A surface that sets glutamate-rich helices beside a strand poses a mixed chemical problem: a binder has to accommodate negative charge, exposed backbone and hydrophobic side chains together. Here that surface belongs to a Dabb family protein from Flavobacteriaceae, and the binder is a nanobody.

Target sequence: MKVDSNNFEPTFVHNVYFWLKNPNSEDDKKVFKTSLRKFLDASKYANTNFIGVAPNATRDVVDGSFTFSLLVSFTSVENQQKYQDEEAHLTFIEESAHLWDKVVVYDSTTI

Starting nanobody: DVQLVESGGGLVQAGGSLRLSCAASGFTLSRSMMYWGRQAPGKGREWVSGIGRRSSGTAYASSVKGRFTISRDNAKNTLYLQMNNLKPEDTALYYCVKLGLKPVSPGVLIPEPEYWGQGTQVTVSS

Here is the predicted structure of the unmutated complex.
Amino acid sequence: MKVDSNNFEPTFVHNVYFWLKNPNSEDDKKVFKTSLRKFLDASKYANTNFIGVAPNATRDVVDGSFTFSLLVSFTSVENQQKYQDEEAHLTFIEESAHLWDKVVVYDSTTI
Amino acid sequence: DVQLVESGGGLVQAGGSLRLSCAASGFTLSRSMMYWGRQAPGKGREWVSGIGRRSSGTAYASSVKGRFTISRDNAKNTLYLQMNNLKPEDTALYYCVKLGLKPVSPGVLIPEPEYWGQGTQVTVSS
């Protein structure tokens, strides 16, 4: 996650973790990443985003079992709802859901 | 009762075309994520093409992109797969699937085939 210390004021943060059915398939990973990047580049409402992978070495308390992670921030709750309804978001789900084993979502709002 | 019935399969020479149909009953097809899958003899199931609730939500496996077109007719509650330039490796049992995202615990979603048909056989001779 990239933070601008002068202007980073997210109201809402959306964290998503994806486990793919075939996490060692380079073809499946390429399809997933391409579809997700296309969606995020087209989104009108996401403030910032980050796509990640589990690091190679982690402390025992860290669950590194996911294939990809996504963090999206929003400057308002309204923008998060609009993001959920975007055609590009629905397209990403429909293009990639057949690749998923499971998805875990944690949303949070600012203090 | 939910039912999916595929038709339109058959024997076709390489380079030929077929259009598969999947008639849905018991649910509104245009409000669902749907896909075509196939299973060649002695092989695992392969996802072929999907379509979502919105007209722009189509996707294709790399092996069929540019040759196959998924579509639906909302008035007939029917899903289609137009297959052009068929190859012997396209020989398979083709079936349609209603895909759901099942919430299994707070914050956790699992994609799960909810319903599928018995399939229609496509055989492509060389």

Every structure and outcome here is computed, with a prediction rather than an assay deciding each verdict. Numbering runs sequentially along each chain, not by an antibody scheme. All swaps are in the binder, and each mutant is built on and compared with the reference, the best design so far.

In predicted binding, is G57Y/G107A/L109F an improvement or a regression? A large regression. Binder G107 and L109 pair backbones with target V105 and V103, while G57 grazes a helix. The mutant has no reliable pose, possibly because of the added bulk.

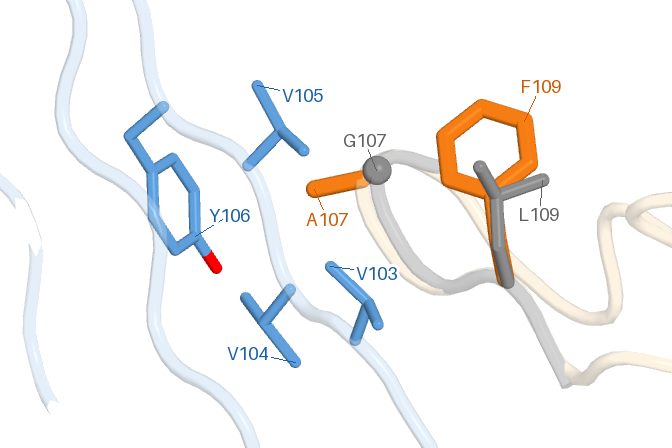
G107A/L109F near target V103 and V105, with old side chains gray, new ones orange and target residues blue. Only one of the repeated predictions is pictured each time, with dashes for its possible hydrogen bonds; some don't hold up in repeat predictions, and the text doesn't count them.

Does M33I/R54G gain or lose predicted affinity? Neither; it is about unchanged, and the reference stays. Binder position 33 trades packing against target E94 for a light touch on I93, and 54 leaves target E87. Neither old contact seems essential in this pose.

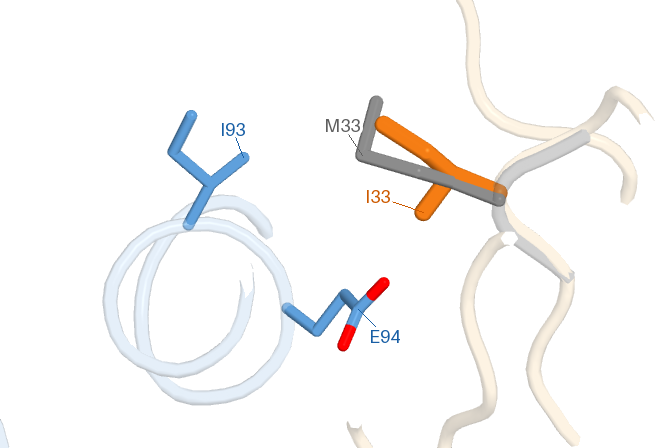
M33I beside target I93 and E94.

Is S56H/L99V predicted to be the better binder? No, far worse. Binder S56 hydrogen-bonds to target E87, and binder L99 skims target A97 and H98. Histidine may not fit serine's space, but the mutant cannot be placed reliably.

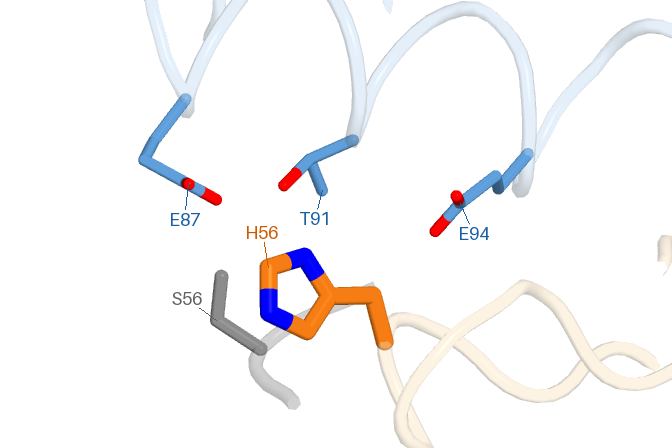
S56H with target E87, T91 and E94.

Is M33Q/I110T predicted to improve on the reference? No, it is a large step backward. Binder M33 and I110 rest against target E94 and K102. The new contacts are uncertain, though polar replacements may pack poorly against those residues' carbon stems.

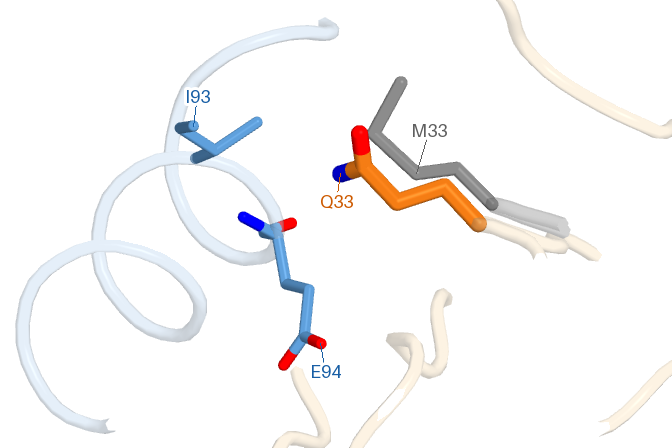
M33Q near target I93 and E94.

Is S56Y/G57A/I110L expected to increase affinity? No; a decrease is expected. The swaps remove the serine bonded to target E87, enlarge its neighbor and reshape the side chain against target K102. No dependable pose shows which matters.

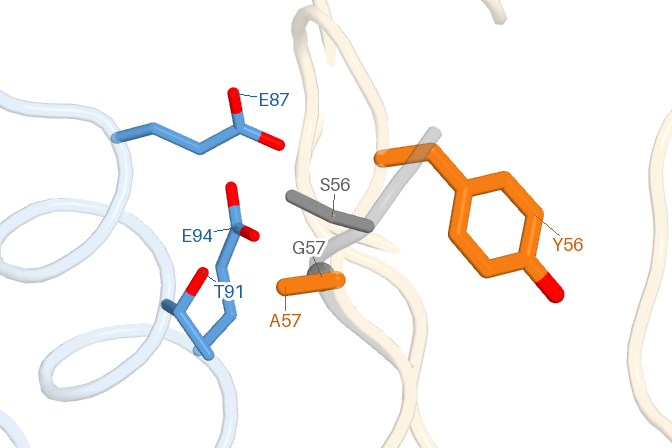
S56Y/G57A laid onto the reference pose, near target E87, T91 and E94.

Is L99I/G107K/I110V a modelled improvement or a regression? A large regression. Lysine might crowd the backbone pairing with target V105, while valine offers target K102 less surface. Without a trustworthy pose, both remain guesses.

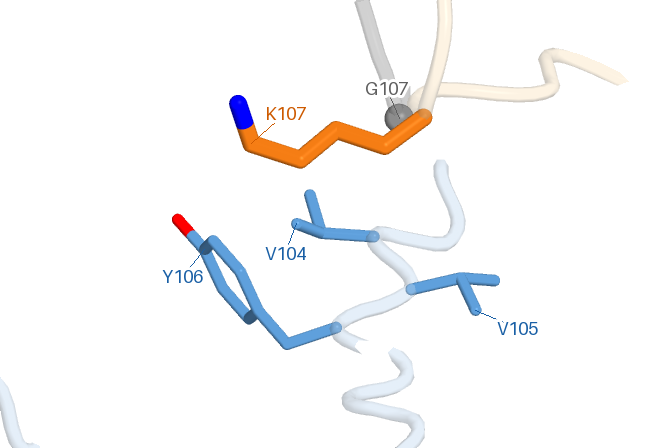
G107K beside target V104, V105 and Y106.

Does R54G/L99V/L109F gain or lose computed affinity? It loses heavily. The original residues touch target E87, H98 and V103, and the new arrangement is unresolved. R54G is tolerated alongside M33I, so suspicion falls on the other two swaps.

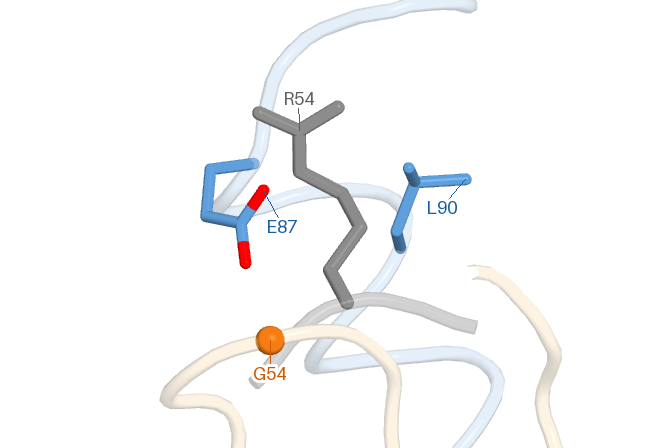
R54G with target E87 and L90.

Is G57E/L109Y predicted to bind better? No, much worse. No clear pose emerges, but glutamate at 57 could repel nearby target E94, and tyrosine could disturb the backbone bond to target V103.

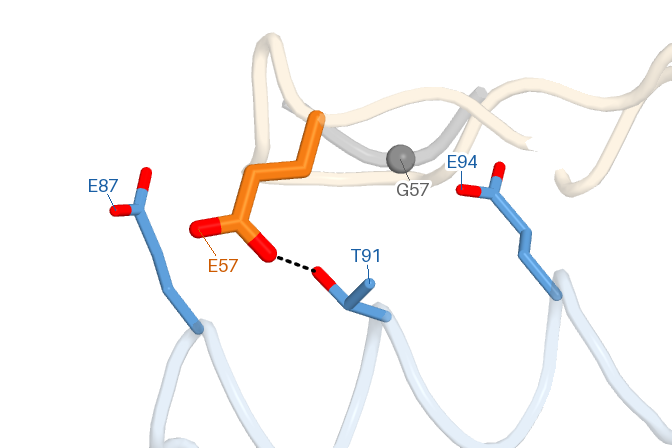
G57E near target E87, T91 and E94.

Is R53G/S55D/L101I predicted to be an improvement? Yes, and it becomes the reference. Binder I101 keeps leucine's contact with target W100 and also reaches A97. Binder G53 bonds backbone to backbone with target E94, which the arginine also engages through its main chain, while position 55 still lacks a steady partner.

The pose shifts: binder R31 gains salt bridges to target E87 and E94, and binder M33 meets target A97, while binder W47 and R54 lose their packing against target H98 and E87. Better charge pairing plausibly helps, but no single swap can take the credit.

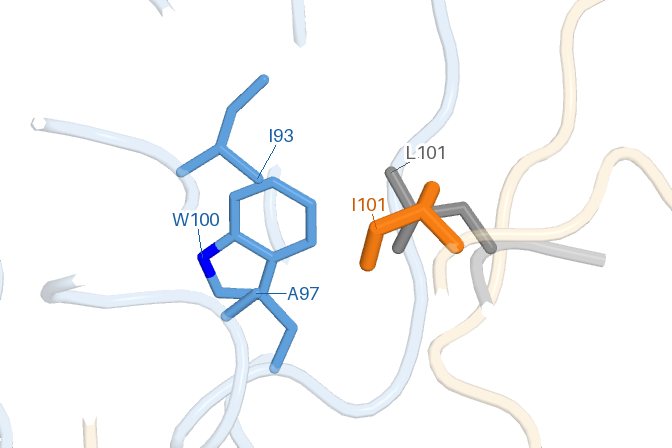
L101I among target I93, A97 and W100.

Is G107K/L109F expected to raise affinity? No; a large drop is expected. Both swaps enlarge residues paired with target V105 and V103, and the pose becomes uncertain. Although those bonds use backbone, the side chains probably still need room.

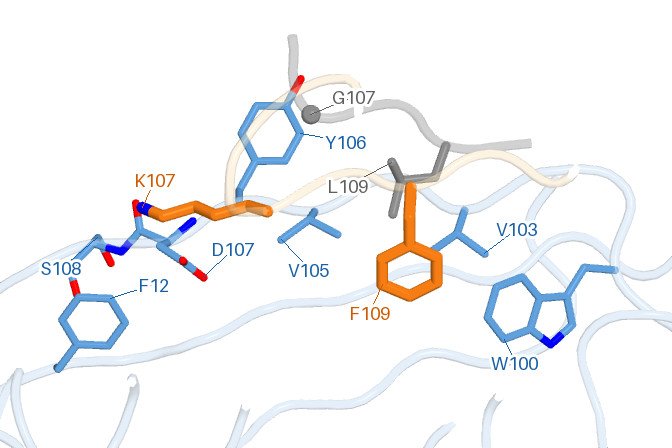
G107K/L109F laid onto the reference pose, near target F12, W100, V103 and V105.

For predicted binding, is R31Q/G52S/S56F an improvement or a regression? A regression. Binder Q31 loses arginine's salt bridges. In a shifted pose, binder position 52 bonds to target E94 instead of H98, and 56 moves from target E95 to E87. Binder M33 and G53 also lose their hold on the helix. New contacts, including binder R54 against target L90, apparently do not compensate.

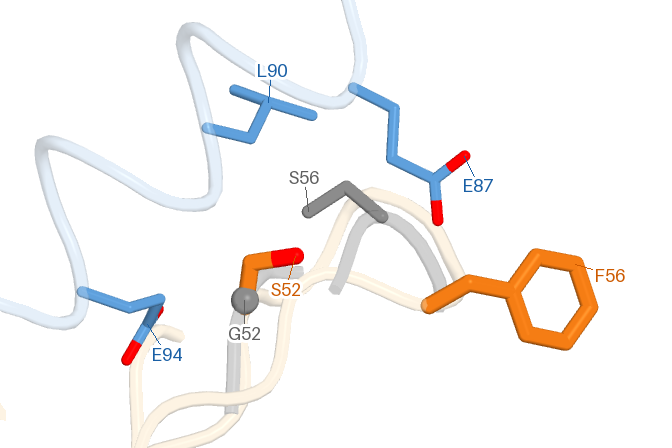
S56F/G52S near target E87, L90 and E94, with the old binder laid onto the new pose.

Does M33F/V108F gain or lose modelled affinity? It loses a great deal. Binder M33 lies against target E94 and A97, and binder V108 against target V104. Aromatic rings may overfill these spaces, though the mutant's placement is unclear.

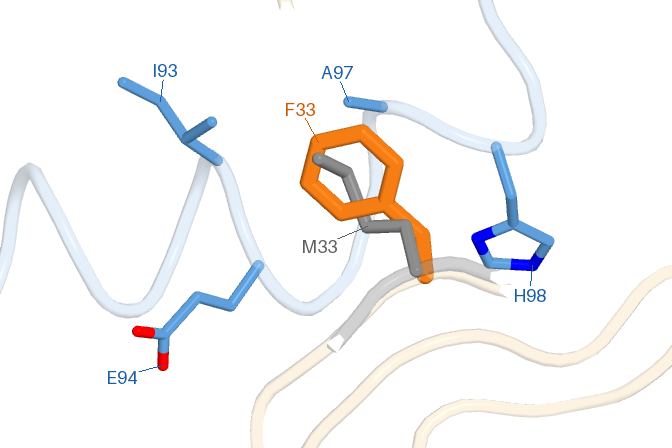
M33F with target I93, E94, A97 and H98.

Is M33T/E114Q predicted to be the stronger binder? No, weaker. Threonine bonds to target E94's backbone and touches H98, but gives up methionine's packing. Binder G52 loses its bond to target H98, and binder I101 leaves target A97. Position 114 has no steady contact either way, making M33T the likelier cause.

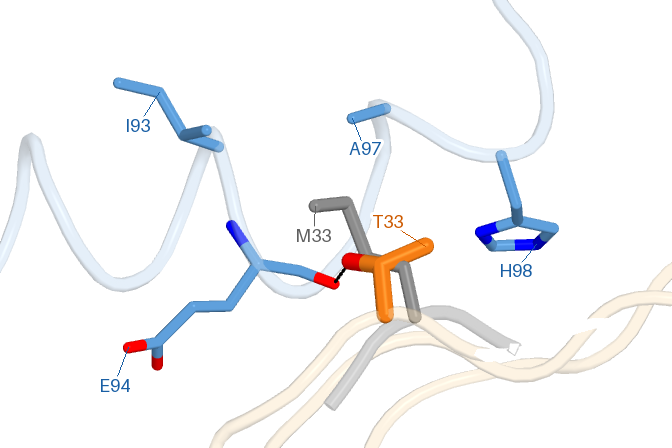
M33T beside target I93, E94, A97 and H98.

Is S56G/P103R predicted to improve on the reference? Yes, greatly, and both swaps carry forward. Glycine gives up serine's hydrogen bond and packing with target E95, and binder position 103 has no steady contact before or after. Binder R54 also leaves E95, while binder D55 brings a like charge near it. These contacts do not explain the gain.

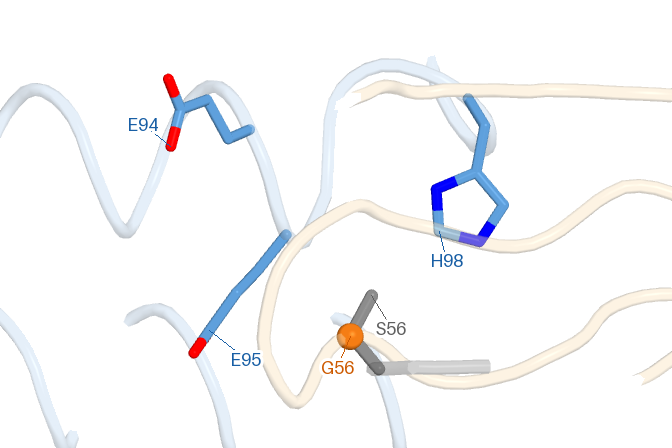
S56G near target E94, E95 and H98.

Is R54Y/D55R/I101R expected to increase affinity? No; a steep decrease is expected. Binder R54 now forms salt bridges with target E87 and E94 and hydrogen-bonds to T91. Tyrosine cannot supply that charge, and I101R makes a hydrophobic contact with target W100 charged. Either could hurt, but the pose is unresolved.

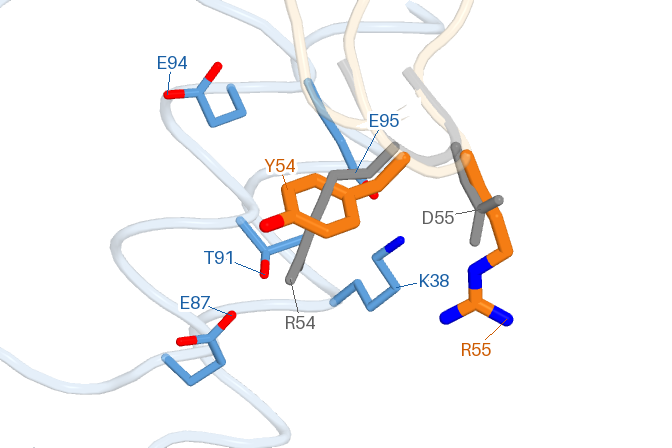
R54Y/D55R with target E87, T91, E94 and E95.

Is G52L/L109P/P111L a computed improvement or a regression? A severe regression. The original residues engage target H98, V103 and W100, respectively. No reliable pose remains; one plausible cause is that proline lacks the amide hydrogen used in strand pairing.

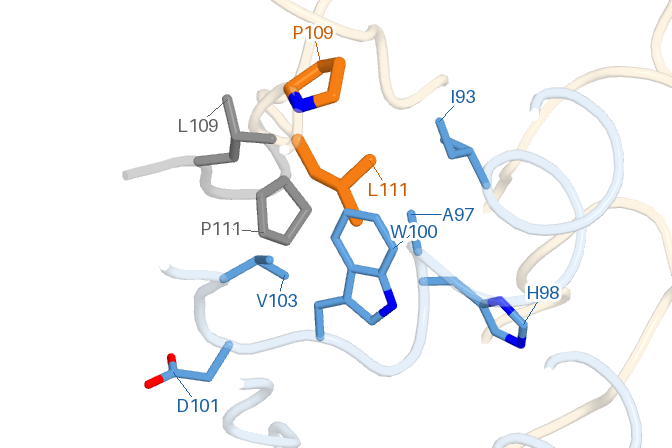
P111L/L109P laid onto the reference pose, near target W100, D101 and V103.

Does I51V/G56S/L99K gain or lose predicted affinity? Neither, so the reference stays. Serine recovers its contacts with target E95, while valine loses a faint touch on target H98. Lysine trades packing against H98 for a like charge near target K21. Gains and losses may cancel.

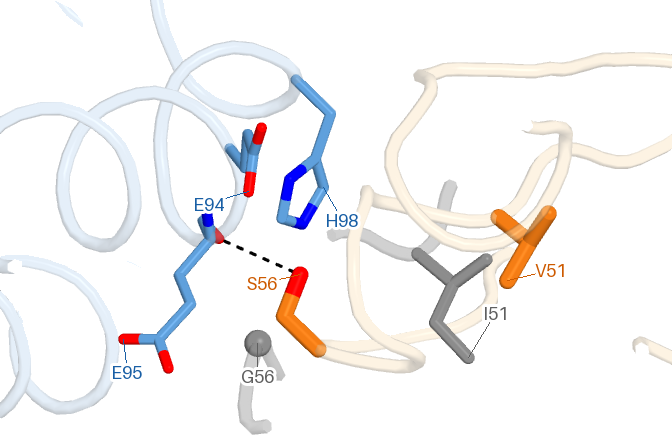
G56S/I51V beside target E94, E95 and H98.

Is I51R/G52L/P111I predicted to bind better? No, far worse. Binder I51 and G52 adjoin target H98, and binder P111 rests against target W100. The mutant has no dependable pose, perhaps through crowding at 52 or loss of proline's rigidity.

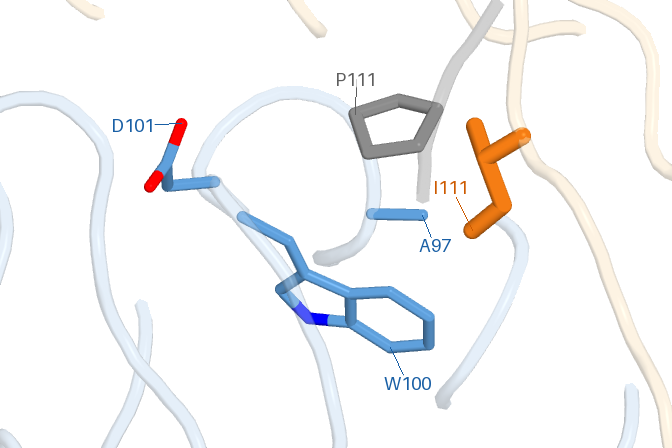
P111I laid onto the reference pose, near target A97, W100 and D101.

The best design overall carries R53G/S55D/S56G/L101I/P103R. It has a confidently modelled interface and is predicted to bind far better than the start.

Final sequence: DVQLVESGGGLVQAGGSLRLSCAASGFTLSRSMMYWGRQAPGKGREWVSGIGGRDGGTAYASSVKGRFTISRDNAKNTLYLQMNNLKPEDTALYYCVKLGIKRVSPGVLIPEPEYWGQGTQVTVSS

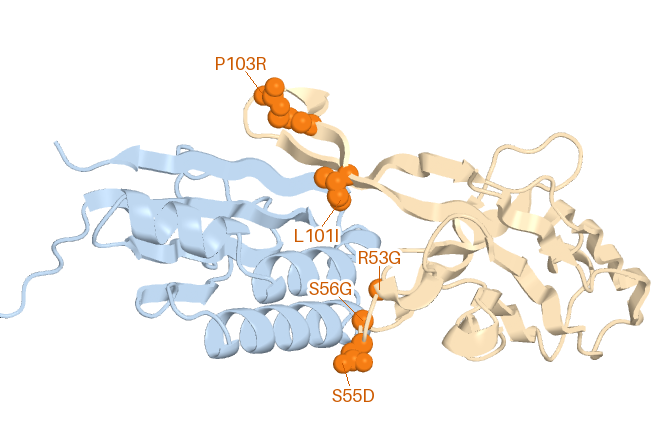
The final complex, with the target pale blue, the binder pale orange and side chains that differ from the start as orange spheres.

The predictions favor a binder that engages both helix and strand. At the helix, they favor positive charge at binder 31 and 54, where arginines pair with target E87 and E94, and a nonaromatic hydrophobe such as methionine at 33. The nearby loop does best with small residues: glycines at 52, 53 and 57 make backbone bonds to target H98 and E94, and 56 accepts glycine or serine. Binder D55 and R103 arrive in improved mutants, but their own contributions are unknown.

Aliphatic side chains suit binder 99 and 101, against target H98 and W100. Binder G107 and L109 pair backbones with target V105 and V103, supported by binder V108, I110 and P111 against target V104, K102 and W100. Every mutant altering that stretch fares worse, so the predictions favor leaving it intact. They also argue against aromatic rings at binder 33 or 56, enlarging 52 or 57, and charge at 101. Because every swap comes with others, these are trends across combinations rather than isolated effects.